Biochemist: The target is rubredoxin from Actinomycetota.

Target sequence: MKILIATEETQADPATELWVCEVCEDVYDPQLGDPDGGIPPGTAFQDIPDDWVCPVCGARKKEFRKLRPGEEYQDVSEDLVTGELG

Starting minibinder: SKHLSPERRRMLTILITKLIRETRKRILAIISYVKRQGKATARNKEKLTELLPRMLRLFPNLKKVAPPYIIPIIRKEVTTTTIMVLKILAQN

A model of the two together, with the target as the first chain:
């Protein structure tokens, strides 16, 4: 089960706002950066060079979207199916 | 347990098949990237370890509702993808 927690506070400030890769669901957290990919901690997503790619699947920045406040990603499909099937 | 109407069984079959295939698609995107890079990173392996069980847990639920002819089709997709993931996870 995967939980991505964005709050009103984190998503109000580019320095903390979380972004998610829509190809592989990897999350970019500005406080961590992507040091192995040359992006130091503290780098807002908007400040990442356009030639950077998702370190997990190679998707380009345009494949990422900003998480909304209160948005969680979890595998709710399993819970729905389990409830339906007993 | 609950008895499901034929209509509800069909809807669940479609939904569960879609969820399995969406998760598989994410896994395949990572595998494709690993092949282009020539090696897997710890981060690739971590995401695959997260996604593979998600896909696998859905298959028993599909078996509960799907018509029998669907099962071999999806089993093949799941099995081939699982083998590809396990090969990557086994790399040193």
């Amino acid at each position: 089960m995967k939980i991505l927690i964005a709050t009103e506070e984190t998503q109000a400030d580019p320095a903390t706002e979380l972004w998610v890769c829509e190809v592989c669901e990897d999350v970019y957290d500005p406080q961590l950066g992507d040091p192995d990919g040359g992006i130091p901690p503290g780098t807002a997503f908007q400040d990442i060079p356009d030639d950077w790619v998702c370190p997990v699947c190679g998707a380009r920045k345009k494949e990422f979207r900003k998480l909304r406040p209160g948005e969680e990603y979890q595998d709710v499909s399993e819970d729905l199916v389990t409830g339906e099937l007993g | 347990s609950k008895h499901l109407s034929p209509e509800r069984r069909r809807m669940l079959t479609i939904l569960i098949t879609k969820l399995i295939r969406e998760t598989r698609k994410r896994i395949l995107a990572i595998i494709s990237y690993v092949k282009r890079q020539g090696k897997a990173t710890a981060r690739n392996k971590e995401k695959l370890t997260e996604l593979l069980p998600r896909m696998l847990r859905l298959f028993p639920n599909l078996k509960k509702v799907a018509p029998p002819y669907i099962i071999p089709i999806i089993r093949k997709e799941v099995t081939t993808t699982t083998i590809m993931v396990l090969k990557i996870l086994a790399q040193n």

Structural biologist: Every structure and binding outcome here is a prediction, and none has been checked by experiment.

Biochemist: The first trial is A29L, in the binder's first helix. What happens?

Structural biologist: It is strongly disfavored by the calculation. Alanine only grazes the target's V23 and C57, and with leucine there is no reliable placement of the binder. The larger side chain may not fit there. The starting design remains the baseline.

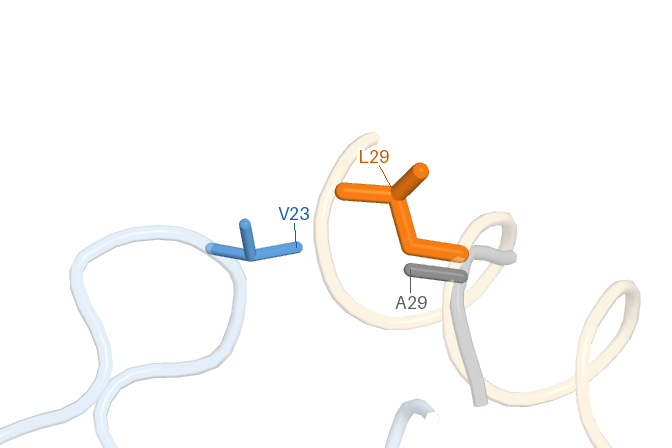
A29L near target V23, with the old side chain in gray, the new one in orange and target residues in blue. Here and below, any dashes link polar atoms that lie close in one sampled model; only those that persist from model to model count as bonds in the text.

Biochemist: What about R26W, in the same helix?

Structural biologist: Predicted affinity falls sharply. Arginine lies against target V23, C24 and E25 and forms a salt bridge with E25. Tryptophan is bulky and uncharged, so it cannot make that bridge, and the complex becomes uncertain. Arginine stays.

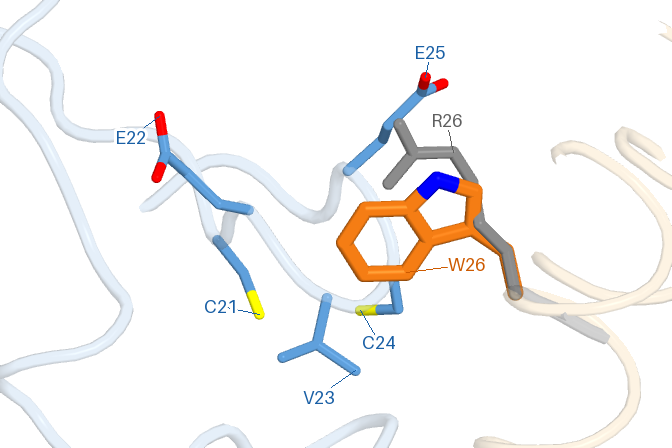
R26W overlaid on the baseline pose, beside target residues C21 to E25.

Biochemist: And R26K?

Structural biologist: That is predicted to strengthen binding, and it becomes the baseline. Lysine gives up target V23 but keeps the C24 contact and the E25 salt bridge. Elsewhere, binder R43 trades its salt bridge with target D34 for a hydrogen bond to the V27 backbone. A slimmer positive side chain may let the interface settle more comfortably.

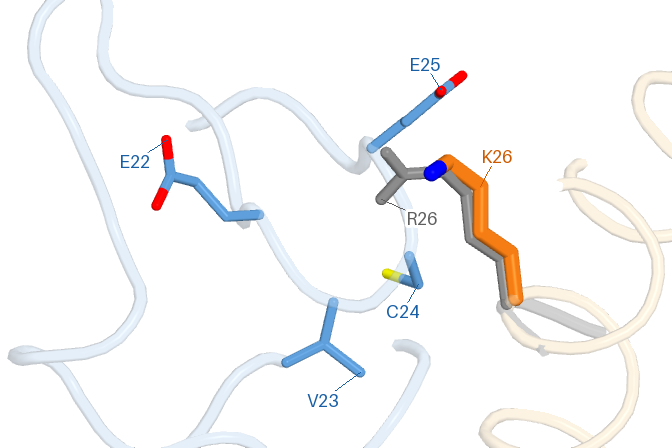
R26K beside target residues E22 to E25.

Biochemist: How does A42K + N44Q do, in the second helix?

Structural biologist: The calculation favors the pair, and both are carried forward. Position 42 has no lasting target contact with either residue. N44 hydrogen bonds to the backbone of target P55 and V56, while the longer glutamine keeps the V56 bond and also rests against that valine. This added packing may help, but the two changes cannot be credited separately.

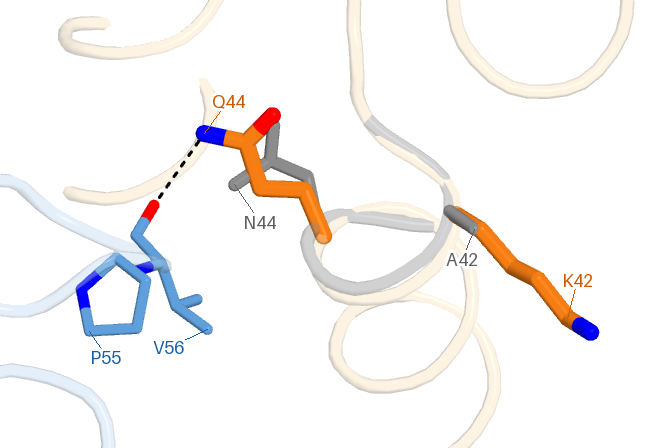
A42K + N44Q, shown with target P55 and V56.

Biochemist: What does A29L do on this baseline?

Structural biologist: It is predicted to weaken binding. This time leucine settles against target V23, and binder E50 gains contact with target Q74, but alanine's light touch on C57 is gone. Both attempts suggest that a small residue suits this spot, so alanine stays.

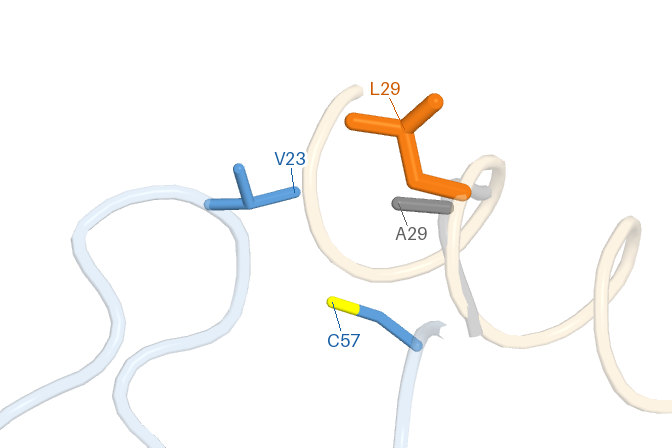
A29L with target V23 and C57.

Biochemist: Next is E46K, in the second helix.

Structural biologist: Predicted affinity rises, and K46 joins the baseline. Glutamate has no persistent target contact and lysine only brushes target V76, so the contacts explain little. The target is acidic, and replacing a negative charge with a positive one may improve attraction at a distance.

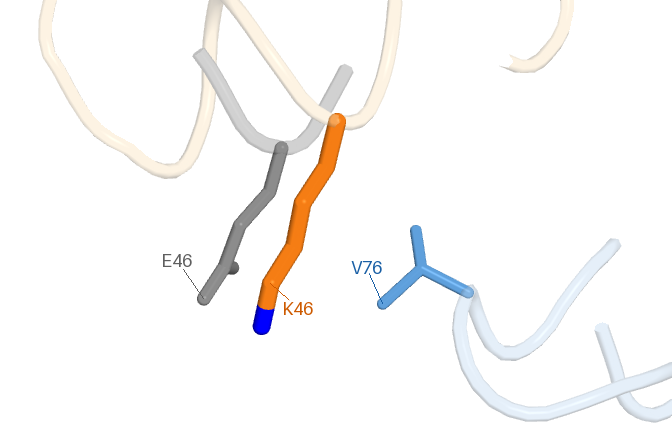
E46K near target V76.

Biochemist: What comes of K47R + E50N?

Structural biologist: Predicted binding is essentially unchanged, so the baseline stands. Arginine keeps lysine's contact with target V56 but loses its hydrogen bond to the E25 backbone, and binder K26 loses touch with target C24. Asparagine still lies against target M1 and Q74, adds a hydrogen bond to Q74 and removes a negative charge near E25. Gains and losses may cancel.

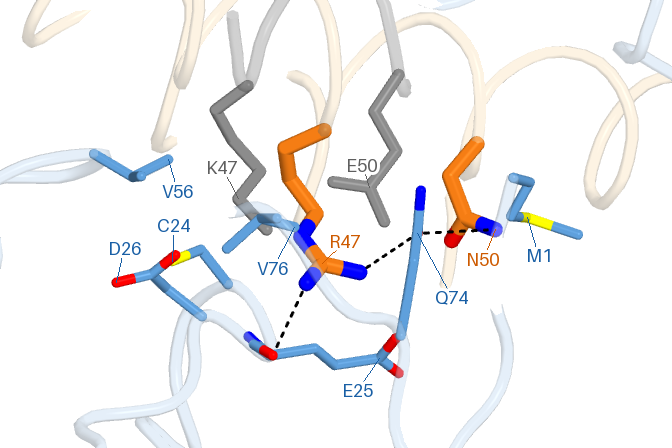
K47R + E50N, with target residues including M1, E25, V56 and Q74.

Biochemist: What if K26R puts the original arginine back?

Structural biologist: The calculation disfavors it, and lysine stays. Arginine keeps the salt bridge with target E25 and loses the C24 contact, while adding hydrogen bonds to the E22 and V23 backbone. Binder K47 also gains contact with target D26. These extra contacts don't explain the result, but both direct comparisons prefer lysine.

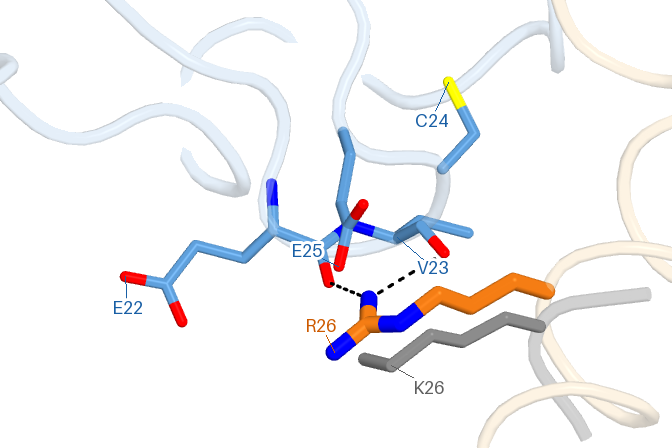
K26R beside target residues E22 to E25.

Biochemist: How about R54M, further along the second helix?

Structural biologist: It is predicted to weaken binding greatly. Arginine forms a salt bridge with target E25, whereas neutral methionine finds no stable partner, and the binder moves on the target. That charge pair probably helps hold it in position, even with binder K26 also serving E25. The baseline keeps R54.

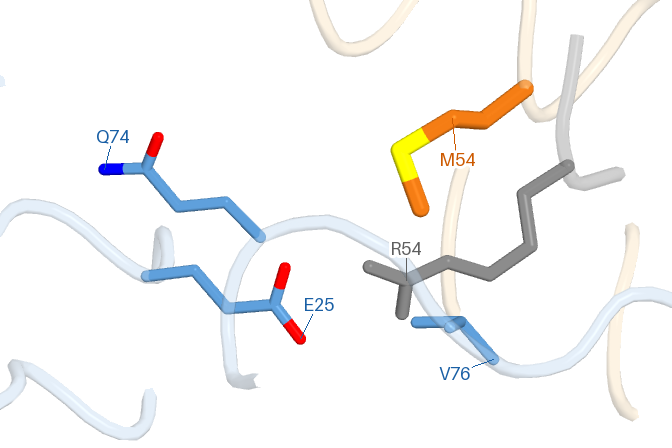
R54M with target E25, Q74 and V76.

Biochemist: And E50S on its own?

Structural biologist: Predicted affinity holds about level, and the change is not kept. Glutamate rests against target M1 and Q74, with its charge close to that of E25. Serine keeps M1 and hydrogen bonds to Q74 instead of leaning on it. Removing the like charge brings no clear gain, perhaps because some packing goes with it.

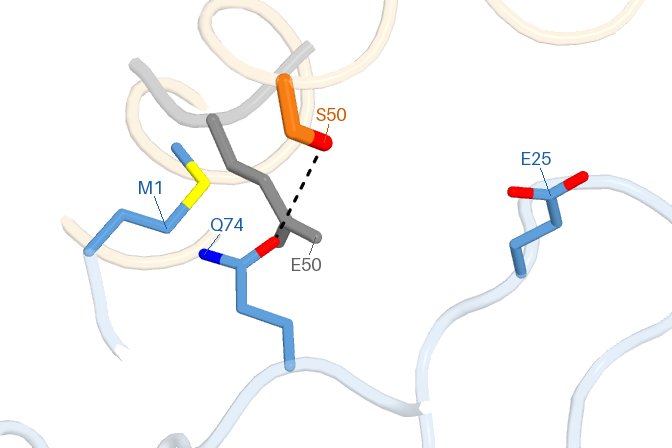
E50S with target M1, E25 and Q74.

Biochemist: Then comes K46V + E50N.

Structural biologist: The calculation has no real preference, so neither is adopted. Valine meets target D79, in place of lysine's faint contact with V76. Asparagine again keeps target M1 and Q74 and hydrogen bonds to Q74. A positive charge at 46 seems dispensable here, though losing the negative charge at 50 could be compensating.

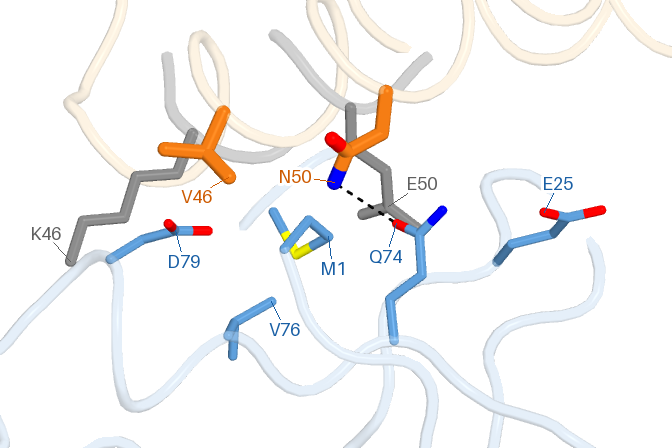
K46V + E50N, with target M1, E25, Q74, V76 and D79.

Biochemist: Back in the first helix, what does Y33W do?

Structural biologist: Binding is predicted to stay much the same. Tyrosine covers the target loop at V56, C57 and G58, and tryptophan covers the same residues. Either ring offers a broad, flat face, which probably suits a patch made of valine, cysteine and glycine's exposed backbone. Tyrosine remains in the baseline.

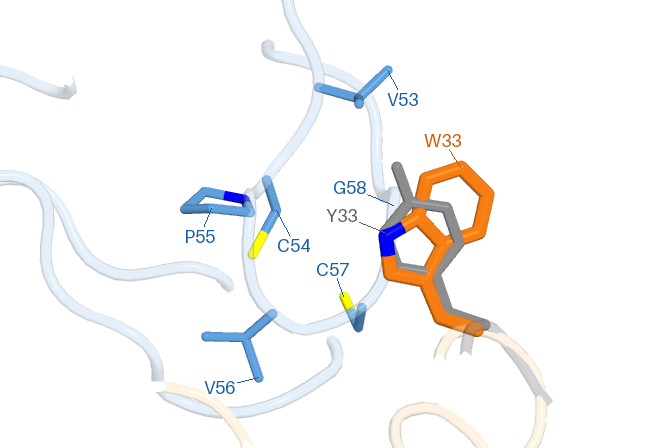
Y33W beside target residues V53 to G58.

Biochemist: What is the result of Q44A?

Structural biologist: Predicted affinity drops. Glutamine both hydrogen bonds to the backbone of target V56 and nestles against the residue. Alanine has no side-chain donor and hardly reaches it, and the binder sits differently. This suggests that reach and a polar tip are useful here, and Q44 stays.

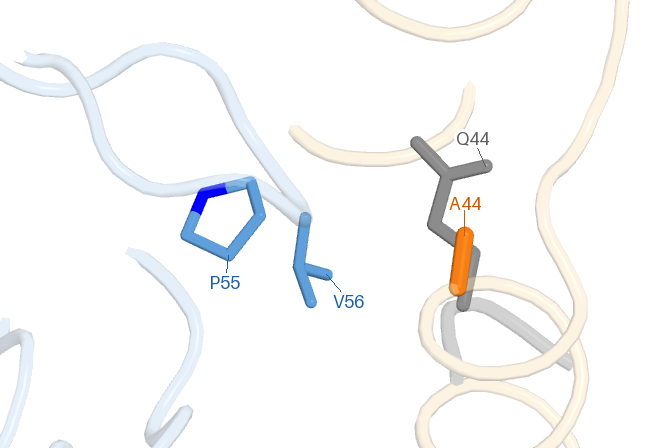
Q44A with target P55 and V56.

Biochemist: And Q44N + L51R?

Structural biologist: The pair is heavily disfavored by the calculation and is dropped. Asparagine bonds to the backbone of target P55 and V56 but lacks glutamine's packing. L51 only skims target C24 and E25, while arginine hydrogen bonds to the C24 backbone. The binder repositions, and its K47 exchanges the E25 backbone bond for contact and a salt bridge with target D26. Arginine may crowd the site, but neither change can be blamed alone.

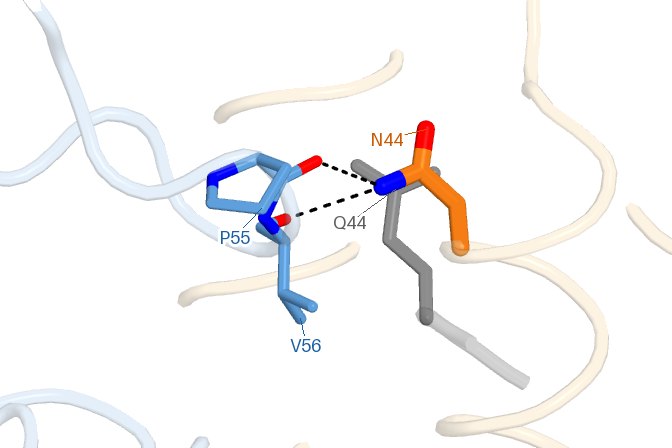
Q44N, one of the two changes, with target P55 and V56.

Biochemist: How does Y33Q + E50A fare?

Structural biologist: It is predicted to weaken binding, so the baseline holds. Glutamine retains target V56 and C57 but loses G58, and alanine retains M1 but loses Q74. Binder R43 also lets go of target P55. New hydrogen bonds, from binder K46 to the target's S77 backbone and from binder K47 to target Q74, apparently don't make up for this. Either change could be responsible.

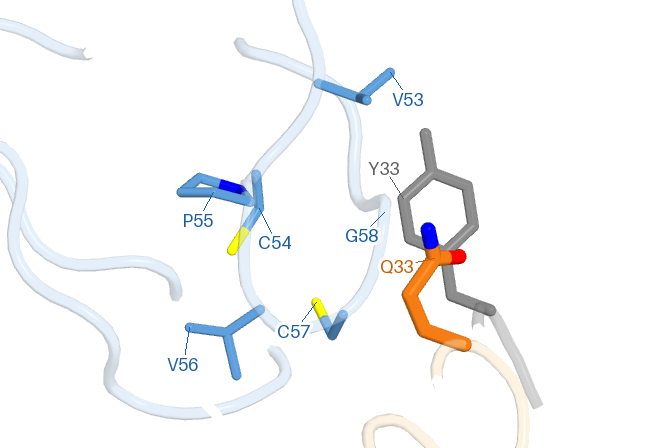
Y33Q, one of the two changes, beside target residues V53 to G58.

Biochemist: What about Y33K?

Structural biologist: Predicted affinity falls steeply, and tyrosine stays. Lysine touches target V56, C57 and G58 just as tyrosine does, and adds P55, so the contacts alone don't account for it. A flexible, charged chain is probably a poor substitute for a ring on this largely nonpolar patch.

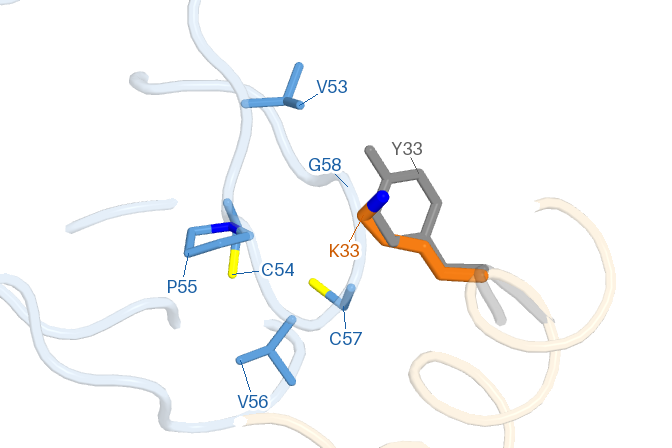
Y33K beside target residues V53 to G58.

Biochemist: And Y33L?

Structural biologist: The calculation disfavors it. Leucine keeps only target C57, losing V56 and G58, and the binder's placement changes. Being hydrophobic seems insufficient without the reach and flat face of the tyrosine, which is retained.

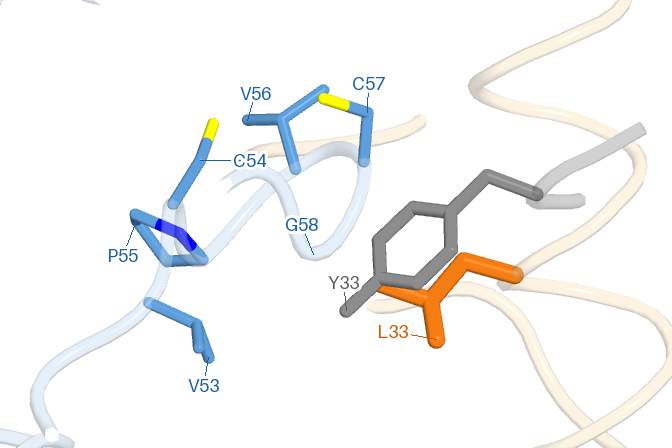
Y33L beside target residues V53 to G58.

Biochemist: What happens with Y33P?

Structural biologist: Binding is predicted to weaken, leaving the baseline as it is. Proline also reaches only target C57, and the binder moves, with its N61 gaining a hydrogen bond to the target's S77 backbone. Proline covers little of the loop, and it may strain the helix because it cannot donate a backbone hydrogen bond.

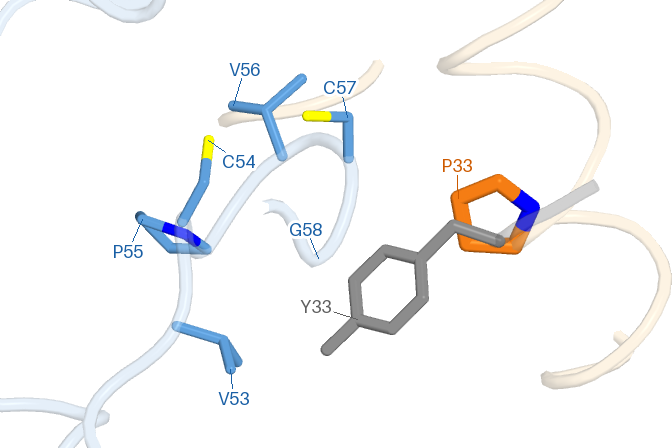
Y33P beside target residues V53 to G58.

Biochemist: What does R43D + K46V give?

Structural biologist: A large fall in predicted affinity, and the pair is not kept. In the baseline, binder R43 forms a salt bridge with target D26, hydrogen bonds to the V27 backbone and lies across P55 and V56, while binder K46 just grazes target V76. The variant has no dependable bound arrangement. A short, negative aspartate facing D26 is the likelier cause, since K46V is tolerated alongside E50N, but R43D is not tested alone.

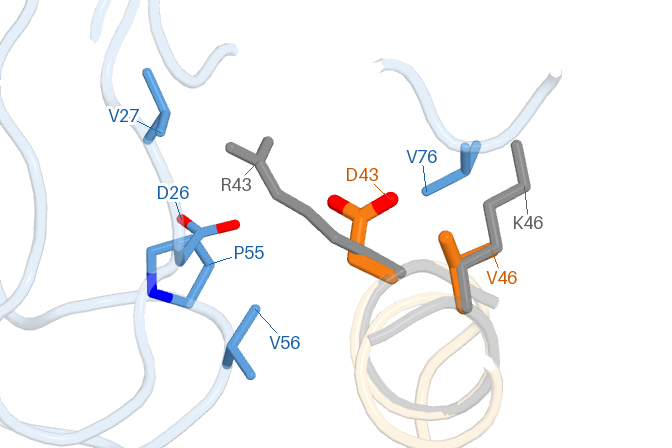
R43D + K46V overlaid on the baseline pose, with target D26, V27, P55, V56 and V76.

Biochemist: Which design comes out best overall?

Structural biologist: The one carrying R26K + A42K + N44Q + E46K. It is predicted to bind far more strongly than the starting design, and its interface is modelled with confidence.

Final sequence: SKHLSPERRRMLTILITKLIRETRKKILAIISYVKRQGKATKRQKKKLTELLPRMLRLFPNLKKVAPPYIIPIIRKEVTTTTIMVLKILAQN

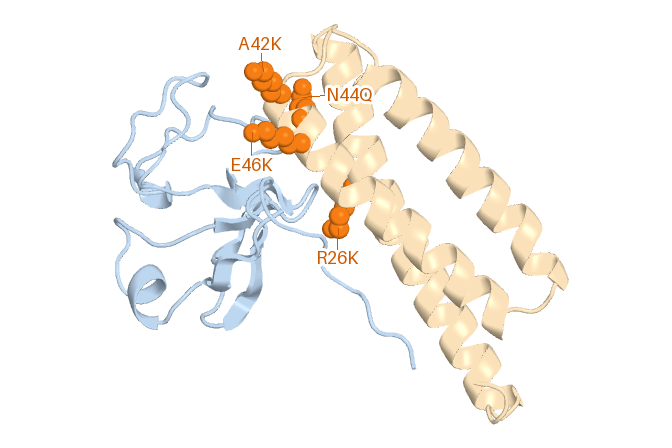
The final complex, with the target in pale blue, the binder in pale orange and side chains that differ from the start as orange spheres.

Biochemist: So what does this target want from a binder?

Structural biologist: The predictions favor positive side chains around the target's E25 and D26. Binder K26 and R54 pair with E25, with lysine preferred to arginine at 26. Binder K47 bonds to the E25 backbone, and R43 pairs with D26 while reaching the neighboring loop.

They also favor close coverage of that target loop, P55 to G58. This means tyrosine or tryptophan at binder position 33, and glutamine at 44 to bond to and lie against target V56. Binder I30, which no trial varies, adds nonpolar contact with target C24 and V56. Toward the edge, lysine is preferred to glutamate at binder position 46, and position 50 tolerates a small polar residue.

The calculations argue against leucine in place of the binder's A29, tryptophan at 26, and losing the charge at 54, the ring at 33 or the reach at 44. Aspartate at 43 and arginine at 51 are also suspect, though each is seen only with a second change. Extra contacts alone do not ensure better predicted binding, so charge and shape need to suit the patch they face.